User: The target is a phosphotransferase from Euteleostomi, possibly a single domain of it: MFLAMTEHGDFLALDLGGTNFRVLLVKMRSGKKRTVEMHNKIYAIPTEIMQGTGEELFDHIVSCISDFLDYMGIKGPRMPLGFTFSFPCKQTSLDEGILITWTKGFKATDCVGHDVATLLRDAIKRREVTITRMF

The starting nanobody, numbered sequentially along its chain: QVQLQESGGGLVQAGGSLRLSCAASGNTSNIVFMGWYRQAPGKEREFVAGIVLGLPLYADSVKGRFTISRDNAKNTVYLQMNSLKPEDTAVYYCAAYSWESPGFYWGQGTQVTVSS

Predicted complex (target, then binder):
Amino acid sequence: MFLAMTEHGDFLALDLGGTNFRVLLVKMRSGKKRTVEMHNKIYAIPTEIMQGTGEELFDHIVSCISDFLDYMGIKGPRMPLGFTFSFPCKQTSLDEGILITWTKGFKATDCVGHDVATLLRDAIKRREVTITRMF
Amino acid sequence: QVQLQESGGGLVQAGGSLRLSCAASGNTSNIVFMGWYRQAPGKEREFVAGIVLGLPLYADSVKGRFTISRDNAKNTVYLQMNSLKPEDTAVYYCAAYSWESPGFYWGQGTQVTVSS
């Protein structure tokens, strides 16, 4: 998992580890109210998406992120993005994880042997999500 | 429901160290955040340190002095507090955030007192 940390900003944390895709917004506040606020939403992953192409899977993930940003009313600057991926991966750097195999009913093509962070970055570029960036 | 139990507070001289523990029980499978807040007398509760999906977060006032860690098998978070200062004196509360409602859960607190 790779996440950007900031004490004075916001970031998204994503969790793909089962039939649900989970999105968490973390808002770190300073000044008078020194607190961490959290907002989350859970999205289903349809079976046909789990068993289609990797491009379709990651496009669905990004559509969920886009929906969550709309739900939260976020339209501003790019936001740091962390991603947890609960499948067997070989992590080769902080921002690279090669998928070894699928579990939990996933069969998406063109993912095994590929860097899942790159798959996500490519999907973000295809959708042009305005406030999300990978670290 | 999630229950949180803090331990490890106490009295320590300035420059000293303490290690706080917080164990989570109940419906712990959906906890995404565990961490610590503190409240000094007459002040608002403030964030100290926490872990979100494996990412440690620190308030500016404790960076470099405090280290947070988590044992996922035990659903326990630890706060190693080094180079303690009198201004660190507070009740330290464990907090957890779950993917499921109602979101945040709180412990009852443990007193940390740092004498000069």

Model: All structures and binding outcomes here are computed predictions, not assay measurements.

User: What is your best estimate for asparagine in place of the binder's Phe104, in CDR3: stronger, weaker or unchanged binding?

Model: Stronger, by this estimate. Phenylalanine rests against target Met38, while the smaller, polar asparagine only grazes it, so the contacts don't explain the gain. This design becomes the reference, the best so far.

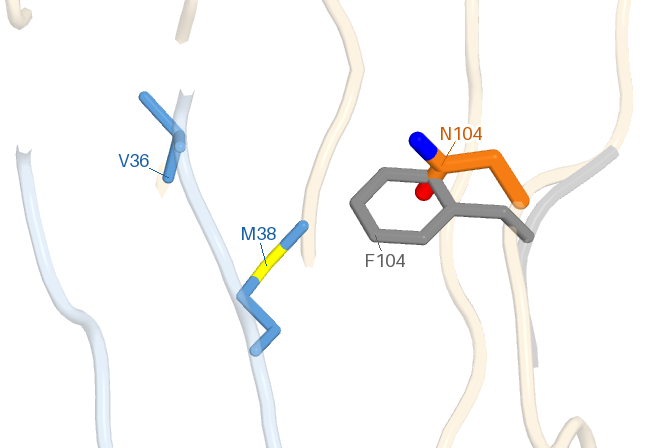
Asparagine (orange) in place of Phe104 (gray), with target Val36 and Met38 (blue). Here and below, any dashes link polar atoms that lie close in one sampled model; the description keeps to bonds found in a majority of the models.

User: Could glutamine in place of Leu53, in CDR2, boost affinity?

Model: Yes, it likely does. Leucine only brushes target Phe2, Ala13 and Thr84. Glutamine settles against them and hydrogen-bonds to Thr84 and the backbone of target Leu14. Its amide seems to suit these polar groups, outweighing a hydrogen bond lost between binder Tyr37 and target Thr35. Gln53 joins the reference.

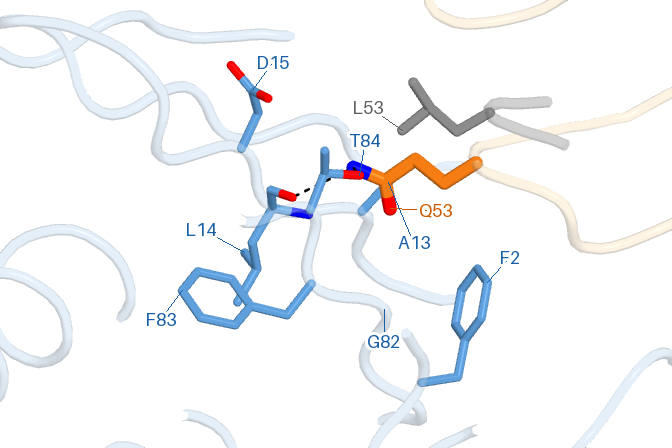
Glutamine in place of Leu53, with target Phe2, Ala13, Leu14 and Thr84.

User: Tell me whether phenylalanine in place of Tyr58, in CDR2, affects binding.

Model: It doesn't appear to. Either ring just skims target Met28, so the hydroxyl looks dispensable. Binder Tyr37 regains its bond to target Thr35 and binder Leu55 meets target Met5, without net benefit. The reference keeps Tyr58.

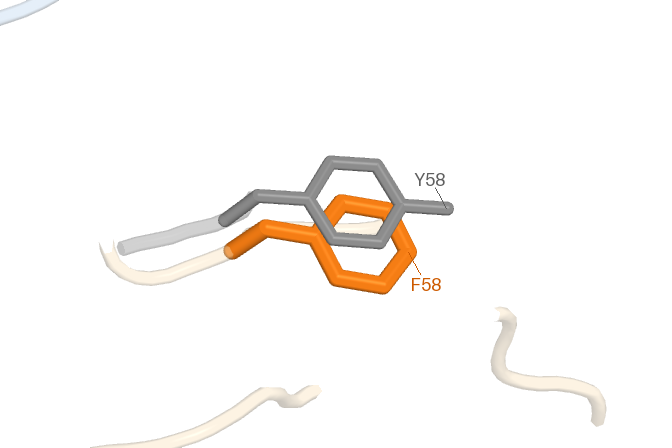
Phenylalanine in place of Tyr58, with no target residue close enough to draw.

User: With tryptophan in place of Gln53, how well does the nanobody bind?

Model: Probably far less well, so Gln53 stays. No reliable bound arrangement emerges. The bulky indole may neither fit between target Phe2, Ala13 and Thr84 nor reproduce glutamine's hydrogen bonds.

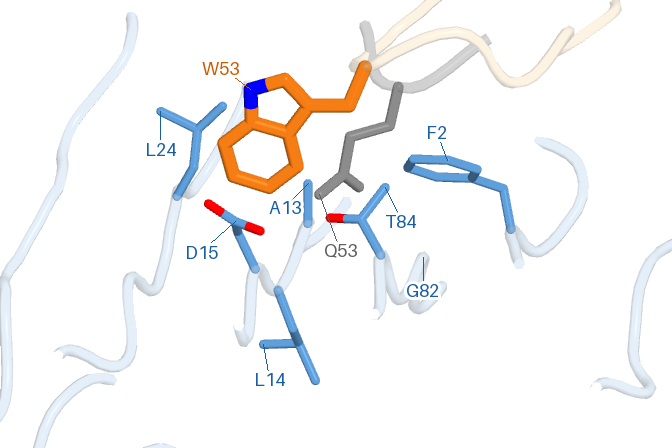
Tryptophan in place of Gln53, with target Phe2, Ala13, Leu14 and Thr84.

User: If the reference acquires isoleucine in place of Gln53, which way does binding move?

Model: Downward, most likely. Isoleucine still leans on target Thr84, but loses the hydrogen bonds and the close fit with target Phe2 and Ala13. Like leucine, it has no polar tip, which suggests that hydrophobicity alone serves this site poorly. Gln53 remains.

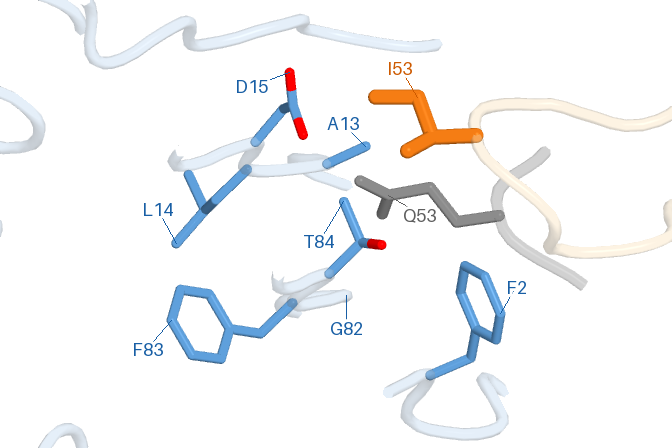
Isoleucine in place of Gln53, with target Ala13, Leu14 and Thr84.

User: Take histidine in place of Leu55 and alanine in place of Leu57, both in CDR2. Does that retain, exceed or fall short of the reference's binding?

Model: It is predicted to fall far short, and is dropped. In the reference, Leu55 covers target Phe2 and Phe11, and Leu57 covers Phe11 and Met28. The variant has no dependable placement. A more polar residue and a shorter one plausibly strip this hydrophobic patch of cover, though their effects can't be separated.

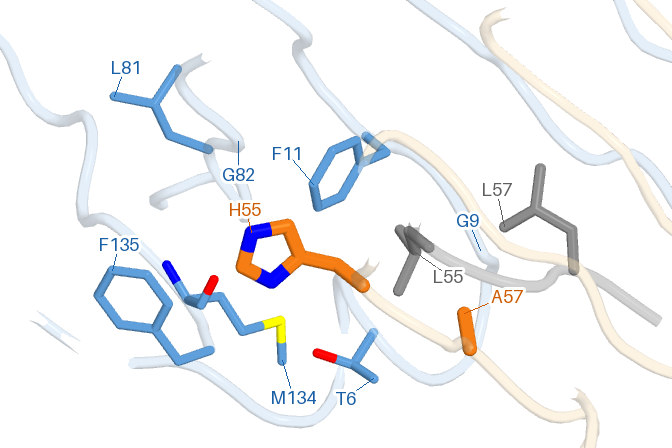
Histidine in place of Leu55 and alanine in place of Leu57, with target Gly9 and Phe11.

User: Does tryptophan in place of Leu57 strengthen, weaken or preserve binding?

Model: Weakens it greatly, by this estimate, with no credible complex. Tryptophan is hydrophobic too, but may be too large for the space leucine fills beside target Phe11 and Met28. Leu57 stays.

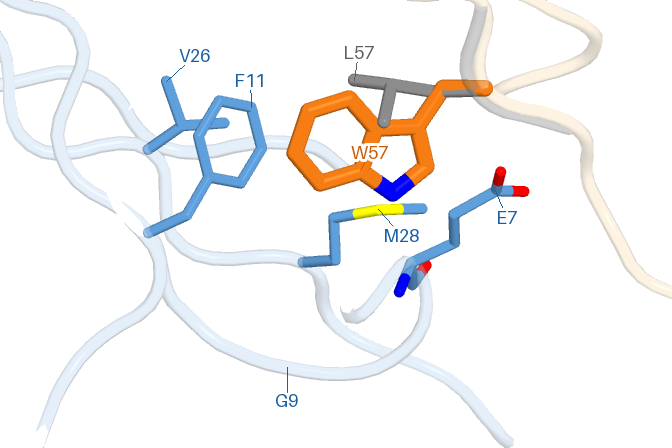
Tryptophan in place of Leu57, laid onto the earlier design's pose, with target Phe11, Val26 and Met28.

User: Could leucine in place of Tyr97 and tyrosine in place of Trp99, both in CDR3, boost affinity?

Model: No, they likely reduce it sharply, and neither is kept. Tyr97 lies against target Leu24 and Met38 and hydrogen-bonds to Asn40, while Trp99 spans target Asp15, Arg22, Val23, Leu24 and Asn40. The variant's position on the target is uncertain. Losing the hydroxyl, shrinking the broad ring, or both could be responsible.

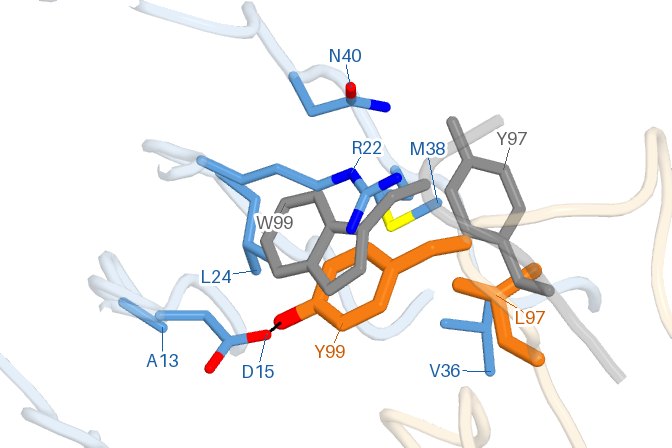
Leucine in place of Tyr97 and tyrosine in place of Trp99, with target Arg22, Leu24, Met38 and Asn40.

User: Does proline in place of Asn104 affect binding?

Model: It seems to: binding weakens severely, and no trustworthy pose is found. Asparagine hardly reaches target Met38, so lost contact is an unlikely cause. Proline restricts the backbone and may distort CDR3. The reference keeps Asn104.

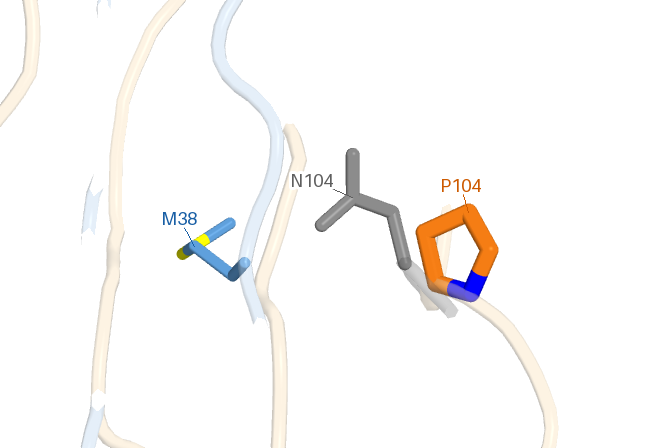
Proline in place of Asn104, laid onto the earlier design's pose, with target Met38.

User: After lysine in place of Tyr58, how well does it bind?

Model: Probably about as well as before. Lysine grazes target Met28, as tyrosine does, and also Glu7, but forms no salt bridge. The Tyr37 and Leu55 contacts seen with phenylalanine here return. This peripheral position seems to accept a charge as readily as a ring. The reference is unchanged.

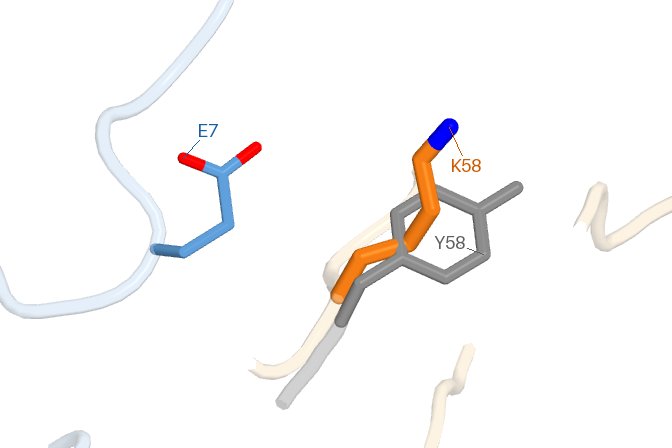
Lysine in place of Tyr58, with target Glu7.

User: Suppose glutamine in place of Asn30, in CDR1, and glycine in place of Ser98, in CDR3. Which way does binding move?

Model: Probably nowhere. Asparagine's hydrogen bond to target Arg22 disappears, and glutamine finds no lasting partner. Glycine, like serine, only skims target Asn40. Neither original side chain looks essential, but the replacements aren't carried forward.

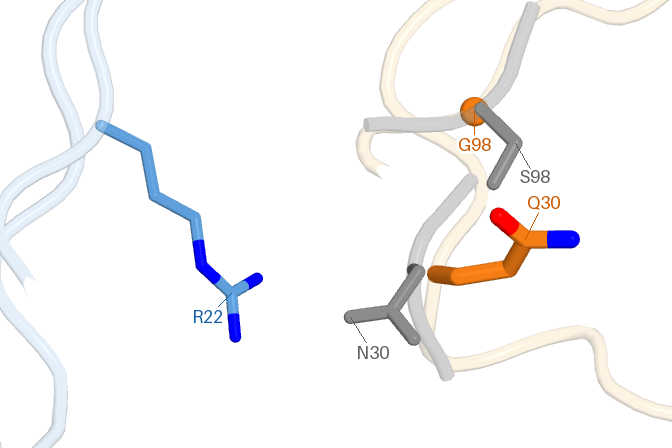
Glutamine in place of Asn30 and glycine in place of Ser98, with target Arg22.

User: With tyrosine in place of Leu55 and phenylalanine in place of Tyr58, does binding retain, exceed or fall short of the reference's level?

Model: It is predicted to exceed it, and both replacements enter the reference. Tyr55 keeps leucine's contact with target Phe11 and trades Phe2 for Pro80, while Phe58 still just brushes target Met28. Binder Gln53 gains target Gly82, although binder Leu57 and Trp99 ease away from Phe11 and Asn40, respectively. Phe58 alone made no difference in an earlier step, so Tyr55 is the likelier cause: aromatic rings sit well against phenylalanine and proline.

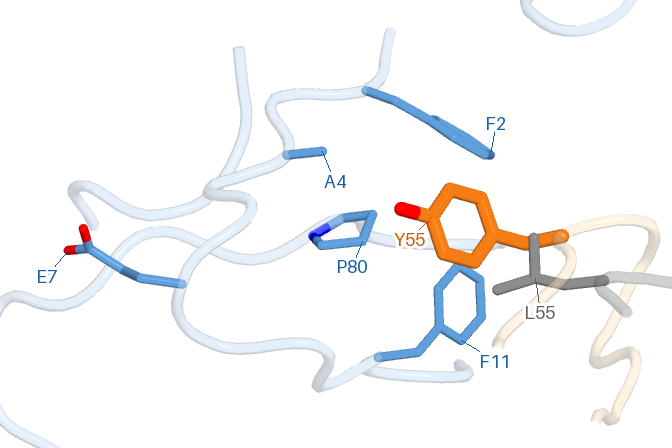
Tyrosine in place of Leu55, with target Phe2, Phe11 and Pro80.

User: What is your estimate for tryptophan in place of Phe33, in CDR1, with methionine in place of Tyr97?

Model: Much weaker binding, by this estimate, so both are discarded. Trp33 rests on target Met38 as phenylalanine does. Met97 still meets target Leu24 and Met38 but loses the hydrogen bond to Asn40. Binder Trp99 picks up contact and a backbone hydrogen bond with Asn40, while binder Gln53 leaves target Gly82. The missing hydroxyl may matter, but so may the extra bulk at 33.

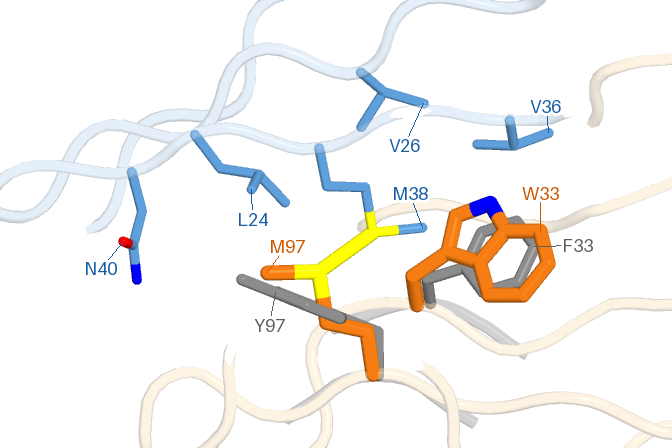
Tryptophan in place of Phe33 and methionine in place of Tyr97, with target Leu24, Met38 and Asn40.

User: Could valine in place of Leu57 boost affinity?

Model: No, it likely cuts it sharply. Leucine now nestles against target Val26 and Met28, whereas the shorter valine only grazes Phe11. The nanobody shifts, and its Tyr55 loses target Pro80. With tryptophan also faring badly, the site seems to need leucine's size and shape. Leu57 stays.

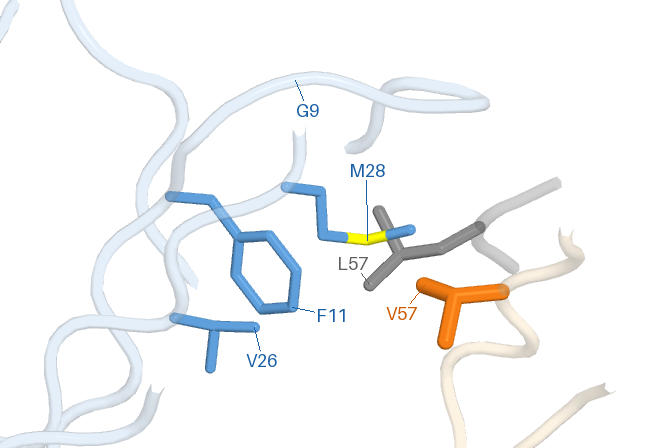
Valine in place of Leu57, with target Phe11, Val26 and Met28.

User: Tell me whether aspartate in place of Asn30 affects binding.

Model: It doesn't appear to. Asparagine's now faint contact with target Arg22 becomes a salt bridge, and binder Trp99 regains target Asn40. The cost of pulling charges out of water may cancel the attraction. The reference keeps Asn30.

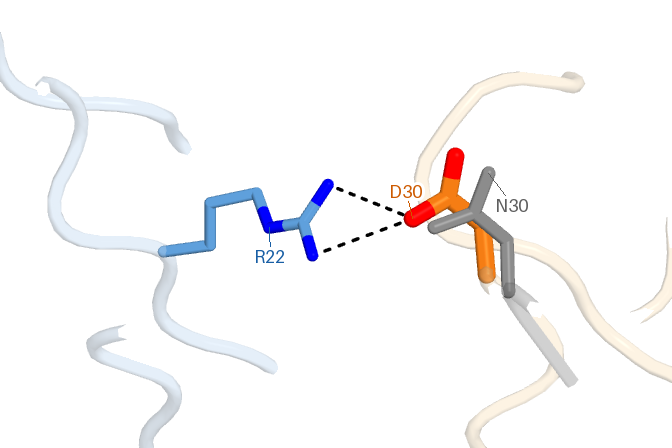
Aspartate in place of Asn30, with target Arg22.

User: After glutamate in place of Tyr55 and proline in place of Phe58, how well does it bind?

Model: Probably far less well, with no convincing pose, so neither is kept. Glutamate brings a charge where tyrosine covers nonpolar target Phe11 and Pro80. Phe58 hardly meets target Met28, but proline could distort the backbone beside binder Leu57. Either could account for the loss.

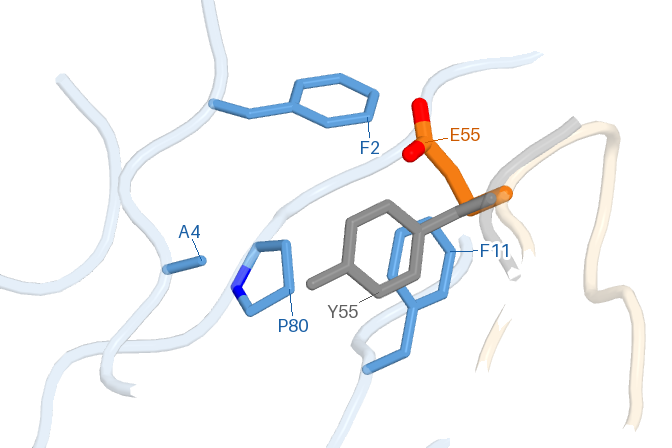
Glutamate in place of Tyr55, laid onto the earlier design's pose, with target Phe11 and Pro80.

User: Which design is best overall?

Model: The one carrying Gln53, Tyr55, Phe58 and Asn104. It is predicted to bind far better than the starting nanobody, with moderate confidence in its interface.

Its sequence: QVQLQESGGGLVQAGGSLRLSCAASGNTSNIVFMGWYRQAPGKEREFVAGIVQGYPLFADSVKGRFTISRDNAKNTVYLQMNSLKPEDTAVYYCAAYSWESPGNYWGQGTQVTVSS

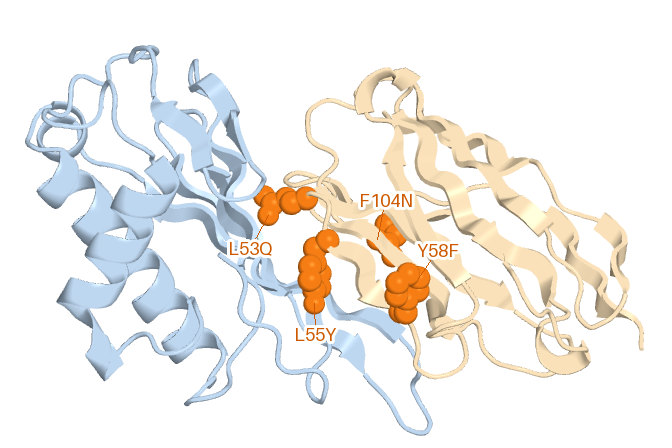
The final complex, target pale blue and binder pale orange, with side chains that differ from the start as orange spheres.

User: What does this target want from a binder?

Model: The predictions favor close-fitting cover for its hydrophobic strands, with well-placed hydrogen bonds. In CDR2, that means glutamine at 53 for target Thr84 and the Leu14 backbone, tyrosine at 55 for Phe11 and Pro80, and leucine at 57 for Val26 and Met28. In CDR3, they favor keeping Tyr97 and Trp99 around target Leu24, though these were only changed alongside other residues, and asparagine at 104.

Binder Val32, Phe33 and Val52 add nonpolar contact. In the framework, Phe47 lies on target Met28, Thr35 and Val36, and Glu46 pairs with target Arg34, though neither was varied. Binder positions 30 and 58 look tolerant.

The predictions argue against hydrophobic side chains at 53, larger or smaller ones at 57, and proline at 104. Less certainly, they also disfavor histidine or glutamate at 55 and proline at 58.